# A minibinder against a DjlA domain protein

An isoleucine near the end of the target's chain projected from a short strand into a cluster of the binder's nonpolar side chains. The target was a co-chaperone DjlA N-terminal domain-containing protein from Robiginitomaculaceae, and its partner was a minibinder of 85 residues.

Target sequence: MAPTDFNPDFTVDDILMPLAIAVIIDHKIRDVEQAVFIELANGLLDLFGKDELEHAEITAWFNDNKSALEDQLWDKGGNTLVLKALARFREQKHCEAIYDALVTISVADNEYVPEESRLIKSAASLYGFQRPPIKITRN

Starting binder sequence: GENDLFLEAEGETFNITRILDDIYDMVPPGDKEGKRHVLEAKRLLEKTIDPEKVAKILVDLQKKVNVPNPAFMRLLRYAHLYLYQ

Structure prediction before any mutation:
């Protein structure tokens, strides 16, 4: 297998969609979650080799996609949308980055939201992230 | 190194004390509530080495303070996996 075993060339839509889902999935779009999404977007785009976008371009992307995403998430096909958005990523560094971004967005508003907990759990399960043994020490 | 708290997971080691000091410095000076939350988390962490309690304190802090710190994001990944996976 080649050292650059390419994943498909991911589009901006592919990369940002799981994060947008995290912002929308609790049926409320909160300013703090959207702000966190905007802050994280360029780090992810850079990881996938994409050009940086202006914050206004990221905001426009989100606004252009949010209604369609809301409709799909609240329809019976919402679980399929979530799985499709998450399952395209196979390389470990991509899966880790997507997972970390989902967690960061999901907890940003200091409120409990079961839909986001399920999203994060689904990502961990799909990506094979298991409960790690943890050791705590104090020097 | 003076009573620093460490988390080890999957071959990675995190200095939790240092990360929270960095988080404290990253909270804007005018956000006194955010700074207070970090200090409270540090205080609670002085009282325990139980992994579940440590992970809960970190996740609770994440809910209250939103700063872009890569080491904190990685630390939180393990805390979330420990608690919820």
């Amino acid at each position: 297998m080649a050292p650059t075993d390419f994943n498909p060339d991911f589009t901006v839509d592919d990369i940002l969609m799981p994060l947008a889902i995290a912002v929308i999935i609790d049926h409320k779009i909160r300013d703090v979650e959207q702000a966190v999404f905007i802050e994280l977007a360029n780090g992810l785009l850079d990881l996938f080799g994409k050009d940086e976008l202006e914050h206004a371009e990221i905001t426009a992307w989100f606004n252009d996609n949010k209604s369609a995403l809301e409709d799909q998430l609240w329809d019976k096909g919402g679980n399929t949308l979530v799985l499709k958005a998450l399952a395209r990523f196979r390389e470990q560094k991509h899966c880790e980055a997507i997972y970390d971004a989902l967690v960061t967005i999901s907890v940003a508003d200091n409120e409990y939201v079961p839909e986001e907990s399920r999203l994060i759990k689904s990502a961990a399960s799909l990506y094979g992230f298991q409960r790690p043994p943890i050791k705590i020490t104090r020097n | 190194g003076e009573n620093d708290l460490f988390l080890e997971a999957e071959g990675e080691t995190f200095n939790i004390t240092r990360i929270l000091d960095d988080i404290y410095d990253m909270v804007p000076p005018g956000d006194k509530e955010g700074k207070r939350h970090v200090l409270e988390a540090k205080r609670l962490l002085e009282k325990t080495i139980d992994p579940e309690k440590v992970a809960k304190i970190l996740v609770d802090l994440q809910k209250k303070v939103n700063v872009p710190n890569p080491a904190f994001m990685r630390l939180l990944r393990y805390a979330h996996l420990y608690l919820y996976q």

All structures were computed, and each effect came from comparing predicted interfaces, so nothing was measured.

In the starting design, the binder's first strand paired with the target's strand from K135 to R138, which included that isoleucine, I136. The binder's fourth helix lay against the target's helices and the loop from F129 to I134, while its third helix reached toward the target's V107. Each mutant was made from the running best, initially the starting design, and compared with it.

## The loop beside the target's strand

The swap I49T changed a binder loop residue that rested against the target's I136. With I49T in place, the binder was predicted to roughly match the running best, and the swap was not kept. Threonine still touched I136, although the binder's R77 lost its packing against the target's D100. Both side chains branch at the beta carbon, which may have let the smaller one stand in.

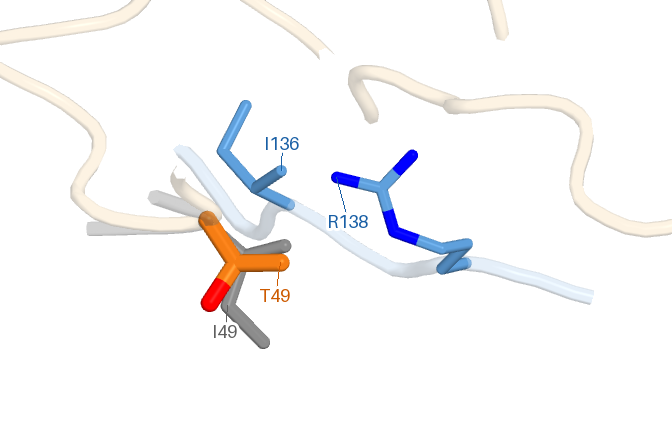
I49T is shown with the old side chain in gray, the new one in orange, and the target's I136 and R138 in blue. These views use one predicted model apiece and draw its polar contacts as dashes; the discussion ignores those that don't recur across predictions.

## The face of the fourth helix

R77K replaced a binder arginine that lay against the target's E96, Y99 and D100 and formed salt bridges with both acids. The prediction made this mutant a far looser binder than the running best, so arginine stayed. The complex could no longer be modelled with confidence. Lysine kept the positive charge, which suggested that the site also needed arginine's longer reach or its broad guanidinium group, able to donate hydrogen bonds in several directions.

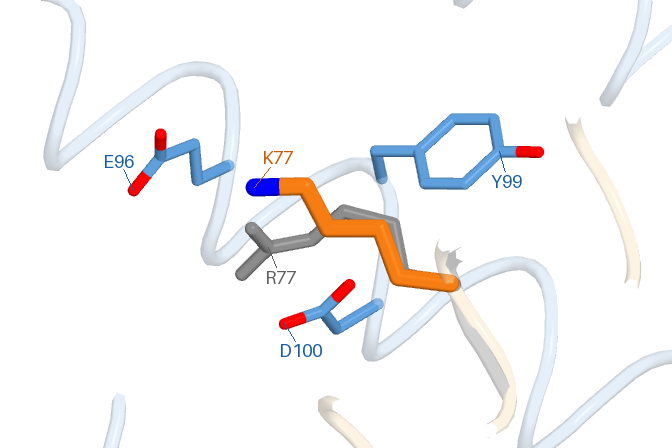
R77K is laid onto the earlier design's pose beside the target's E96, Y99 and D100.

R77A cut the same arginine, with its links to the target's E96, Y99 and D100, back to a methyl group. Taken on its own, the swap was computed to disfavor binding strongly, and it was dropped. No reliable arrangement of the chains emerged. Alanine could neither pair with the acids nor reach the tyrosine, which probably accounted for the loss.

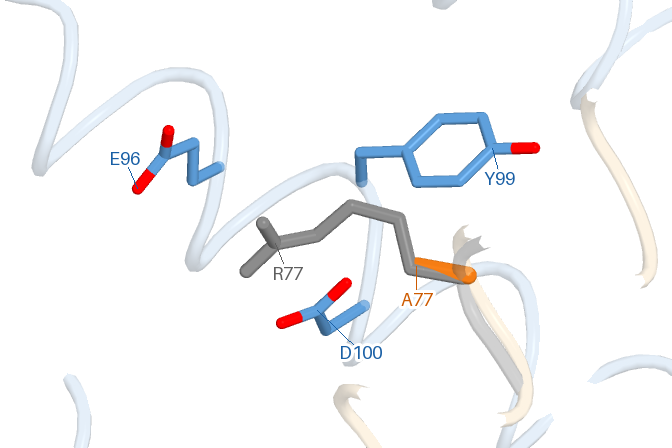
R77A is overlaid on the earlier design's pose with the target's E96, Y99 and D100.

Further along the helix, Y82I replaced a tyrosine that touched the target's I134 and shared a hydrogen bond, involving backbone, with its R131. With isoleucine in place, the binder was predicted to fall far short of the running best, and tyrosine was retained. The mutant's placement was too uncertain to assign contacts. A short, branched side chain probably could not fill the ring's space, and it may also have suited the helix less well.

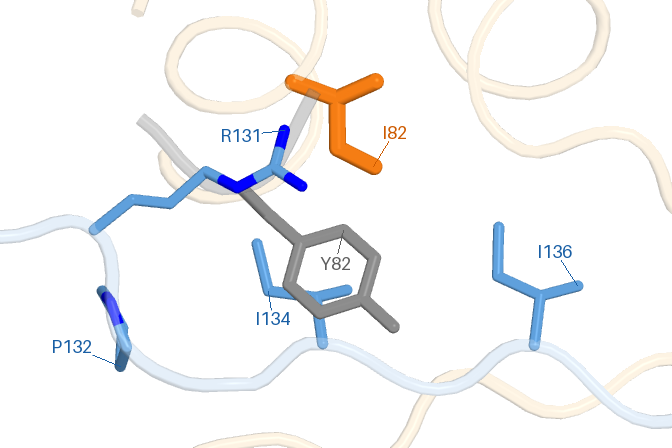
Y82I is shown with the target's R131, P132, I134 and I136.

## The rim and the binder's termini

K63H altered a lysine in the binder's third helix that leaned on the target's N110. The mutant was expected to bind neither tighter nor looser than the running best, and it was set aside. Histidine touched the target's V107 and Y112 as well as N110. These added contacts may have been too superficial to matter.

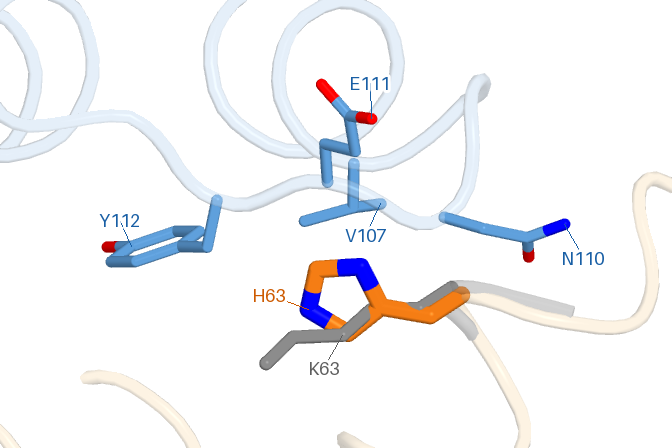
K63H appears beside the target's V107, N110, E111 and Y112.

G1S added a small polar side chain to the binder's first residue, which only grazed the target's N139. By itself, the swap appeared neutral for predicted binding, so glycine remained. Serine made no persistent contact with the target, as might be expected at a mobile chain end.

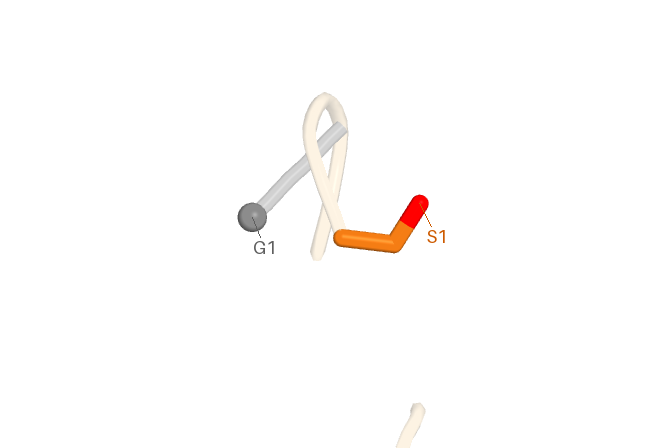
G1S is shown with the old binder laid onto the new pose and no target residue near enough to draw.

At the binder's other end, Q85N shortened a glutamine that lay against the target's A124 and R131. With Q85N in place, the binder was predicted to underperform the running best, and the swap was rejected. Asparagine gave up that packing and formed a hydrogen bond to the backbone of the target's F129. In this setting, the new bond apparently did not repay the lost contacts.

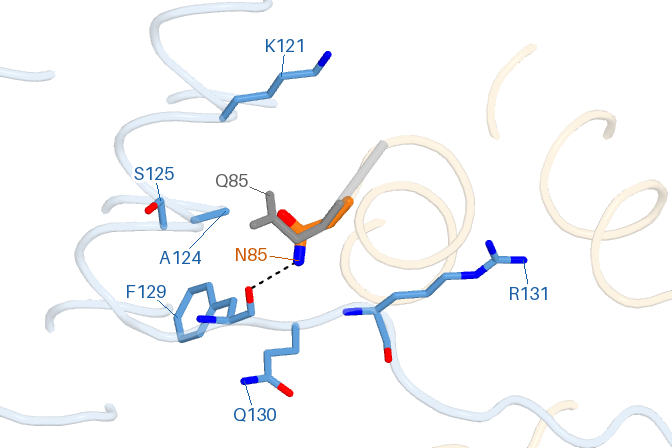
Q85N is shown among the target's K121, A124, S125, F129, Q130 and R131.

D4G removed the side chain of a binder loop residue whose backbone was hydrogen bonded to that of the target's N139. Modelled binding was about as tight as for the running best, which stayed unchanged. Glycine preserved the bond, while the binder's R77 lost its packing on the target's D100. A bond between main chains needs no particular side chain, which likely explained the tolerance.

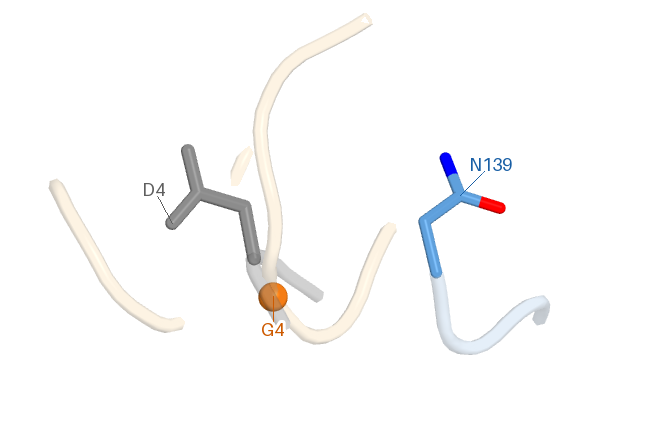
D4G appears next to the target's N139.

Y84N replaced a tyrosine near the end of the binder's fourth helix that only brushed the target's K121. Taken alone, it was predicted to disfavor binding heavily, and it was discarded. Asparagine packed against K121, and the binder's A9 gained contact with the target's I134. These contacts did not explain the loss. Asparagine's low preference for helices may have contributed.

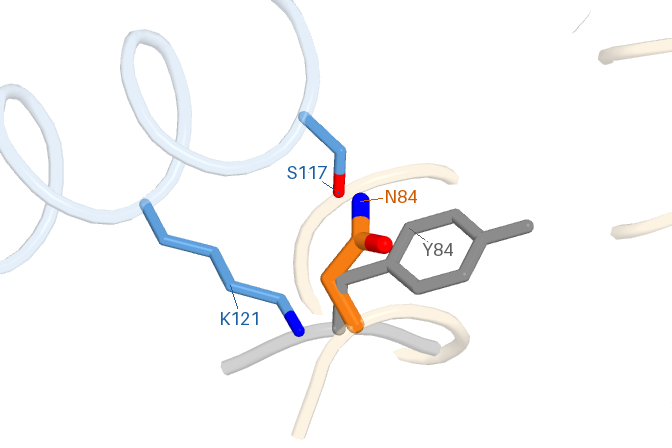
Y84N is shown with the target's S117 and K121.

D4T put threonine in place of the binder aspartate whose main chain bonded to the target's N139. With this swap, the binder was computed to be about level with the running best, so aspartate stayed. The backbone bond persisted, and the binder's N3 gained a hydrogen bond to the target's R138. As with glycine, the result suggested that position 4 contributed mainly through its backbone.

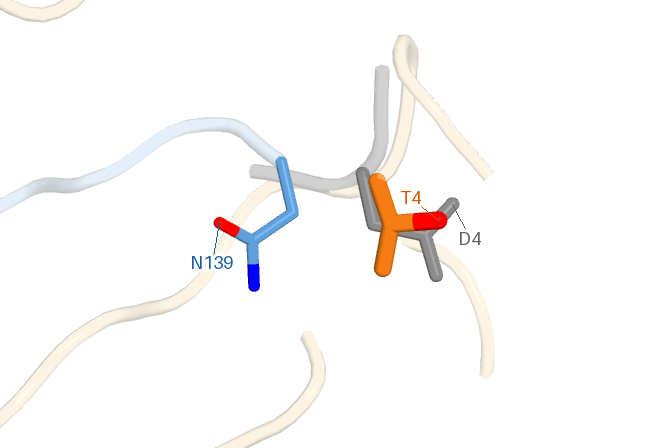
D4T is drawn beside the target's N139.

## The target's acidic patch

R77E reversed the charge of the binder residue that bridged the target's E96 and D100 and rested on Y99. The swap was predicted to make a much looser binder than the running best and was not carried forward. No dependable binding geometry was found. Repulsion between acids was plausible, but lysine and alanine had also fared badly, so the simplest shared explanation was the loss of arginine's particular shape and bonding.

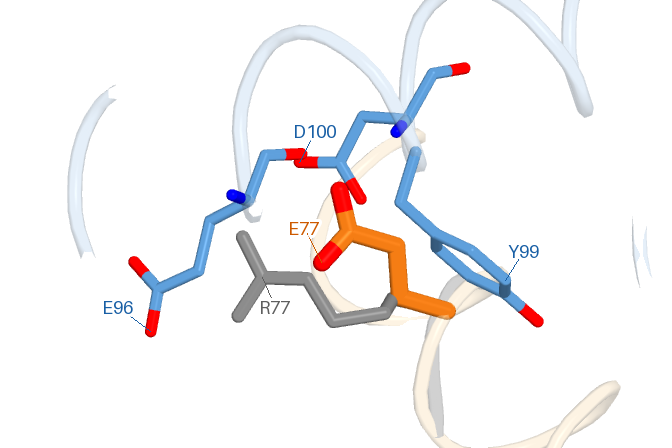
R77E is laid onto the earlier design's pose near the target's E96, Y99 and D100.

## The paired strands and the third helix

L7M changed a leucine on the binder's first strand that touched the target's I134 and I136. On its own, L7M was predicted to favor binding, and this mutant became the running best. Methionine touched the same isoleucines, while the binder's R77 lost its packing against the target's D100. No new partner explained the gain, but a flexible, unbranched side chain may have fitted the existing ones more closely.

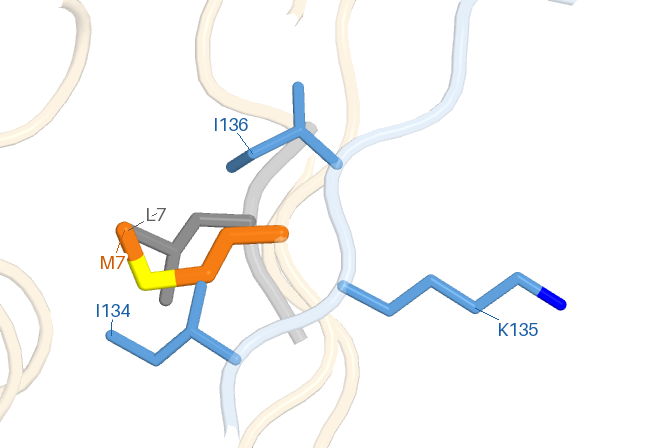
L7M is shown against the target's I134, K135 and I136.

Q62M, made with M7 already present, replaced a glutamine in the binder's third helix that contacted the target's V107. With Q62M in place, the binder was predicted to outbind the running best, and it took over that role. Methionine reached the target's T104 as well as V107. Elsewhere, the binder's N66, M73 and L76 gained contacts with the target's V36, L40 and V103, respectively. Exchanging a polar amide for a nonpolar group probably let the binder settle closer to this largely hydrophobic surface.

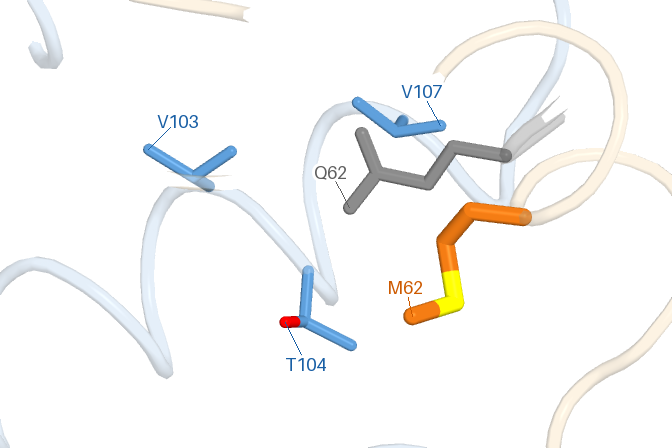
Q62M appears with the target's V103, T104 and V107.

## Along the target's loop and strand

Q85N was next made in the binder carrying M7 and M62, where the glutamine lay against the target's Q130 and R131. The mutant was expected to be neither tighter nor looser than the running best, and it was not kept. Asparagine again bonded to the backbone of the target's F129. Glutamine no longer packed on the target's A124 in this background, so shortening it may have cost less than before.

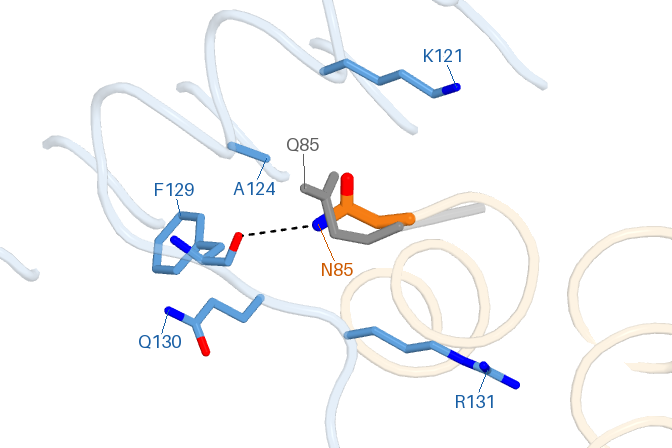
Q85N is drawn with the target's K121, A124, F129, Q130 and R131.

I49T was also made in this background, at the binder loop position touching the target's I136. Considered alone, it was again computed to be about neutral for binding, and isoleucine remained. Threonine maintained the contact, supporting the inference that a smaller branched residue sufficed here.

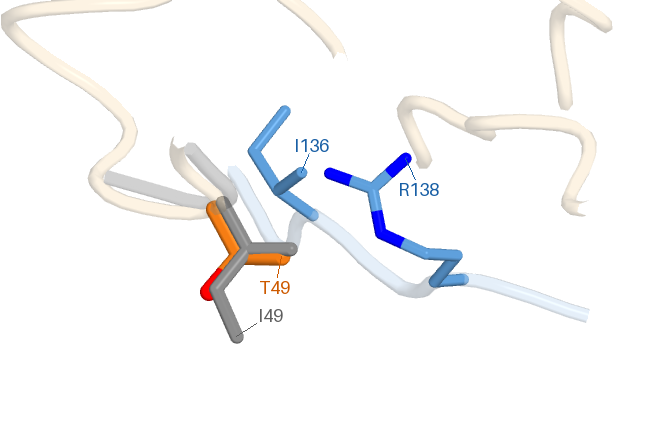
I49T appears beside the target's I136 and R138.

M7Y placed an aromatic ring where the binder's methionine met the target's I134 and I136. With tyrosine there, the binder was predicted to underperform the running best, so methionine stayed. Tyrosine touched both isoleucines, but the binder's P51 lost contact with the target's I134, and its L81 with the target's P132. The rigid ring may have pushed neighboring surfaces apart. Leucine, methionine and tyrosine all reached the same partners, so quality of fit probably separated them.

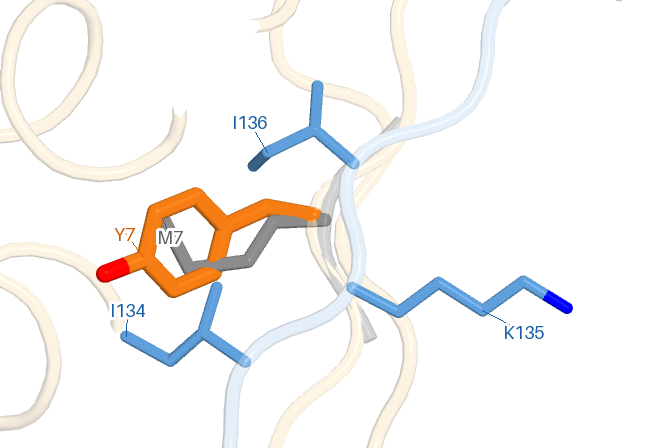
M7Y is shown against the target's I134, K135 and I136.

L81I replaced a leucine in the binder's fourth helix, nestled among the target's Y99, F129 and P132, with its isomer. The prediction made this a far looser binder than the running best, and leucine was retained. The mutant could not be placed reliably on the target. Since size and hydrophobicity scarcely changed, shape was the likely cause: branching closer to the backbone may have spoiled the fit or strained the helix.

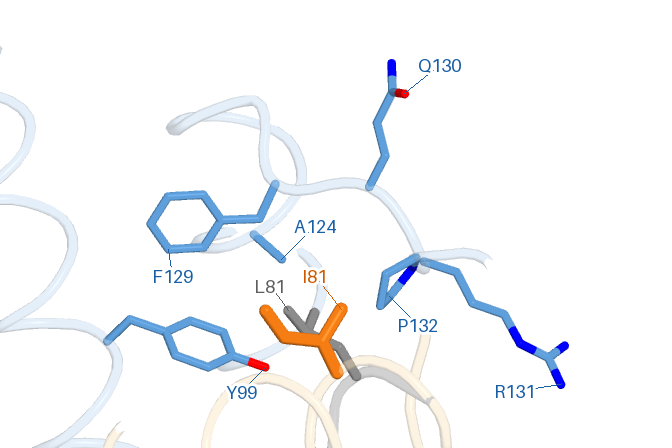
L81I is shown among the target's Y99, A124, F129, Q130, R131 and P132.

F6N changed a binder strand residue that made a main-chain hydrogen bond with the target's T137 and rested on its N139. In isolation, the swap appeared neutral for modelled binding and was not adopted. Asparagine kept the backbone bond but lost the N139 contact, while the binder's E8 gained packing against the target's K135. Strand pairing seemed to matter more here than the ring.

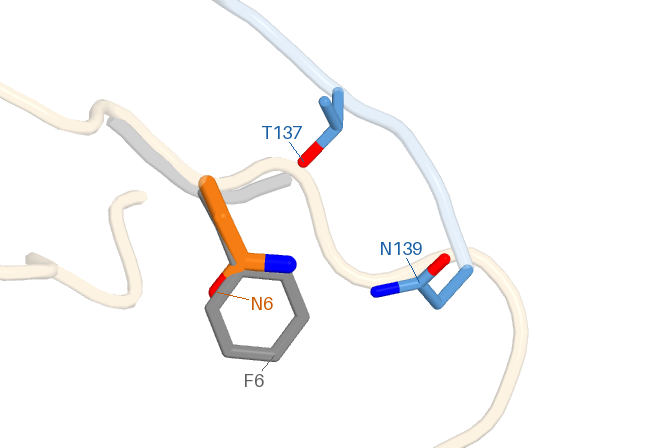
F6N is drawn with the target's T137 and N139.

## The whole interface

The best design overall carried L7M/Q62M. It was predicted to bind far better than the starting design, and its interface was modelled with confidence.

Final binder sequence: GENDLFMEAEGETFNITRILDDIYDMVPPGDKEGKRHVLEAKRLLEKTIDPEKVAKILVDLMKKVNVPNPAFMRLLRYAHLYLYQ

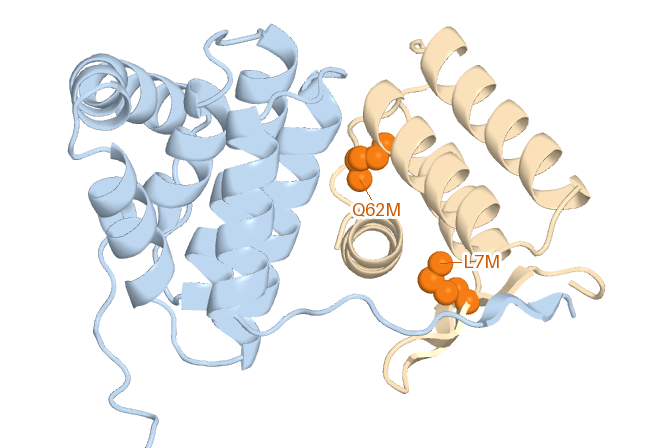
The final complex is shown with the target in pale blue, the binder in pale orange, and the side chains changed by L7M/Q62M as orange spheres.

The predictions favored a binder anchored by its fourth helix, with arginine at 77 bridging the target's E96 and D100, leucine at 81 fitting among the target's Y99, F129 and P132, and tyrosine at 82 beside the target's R131 and I134. Tyrosine at 84 was also strongly preferred to asparagine, despite its light contact. Around this core, flexible nonpolar side chains did best: methionine at 7 against the target's I134 and I136, and methionine at 62 against its T104 and V107.

Binder positions 4 and 6 appeared to serve mainly through backbone hydrogen bonds, and positions 1, 49 and 63 tolerated the swaps tried. Glutamine was the safer choice at 85, where the cost of asparagine depended on the background. The predictions argued against tyrosine at 7, and most strongly against isoleucine at 81 or 82, asparagine at 84, and every replacement tried for the binder's R77, even one that preserved its charge.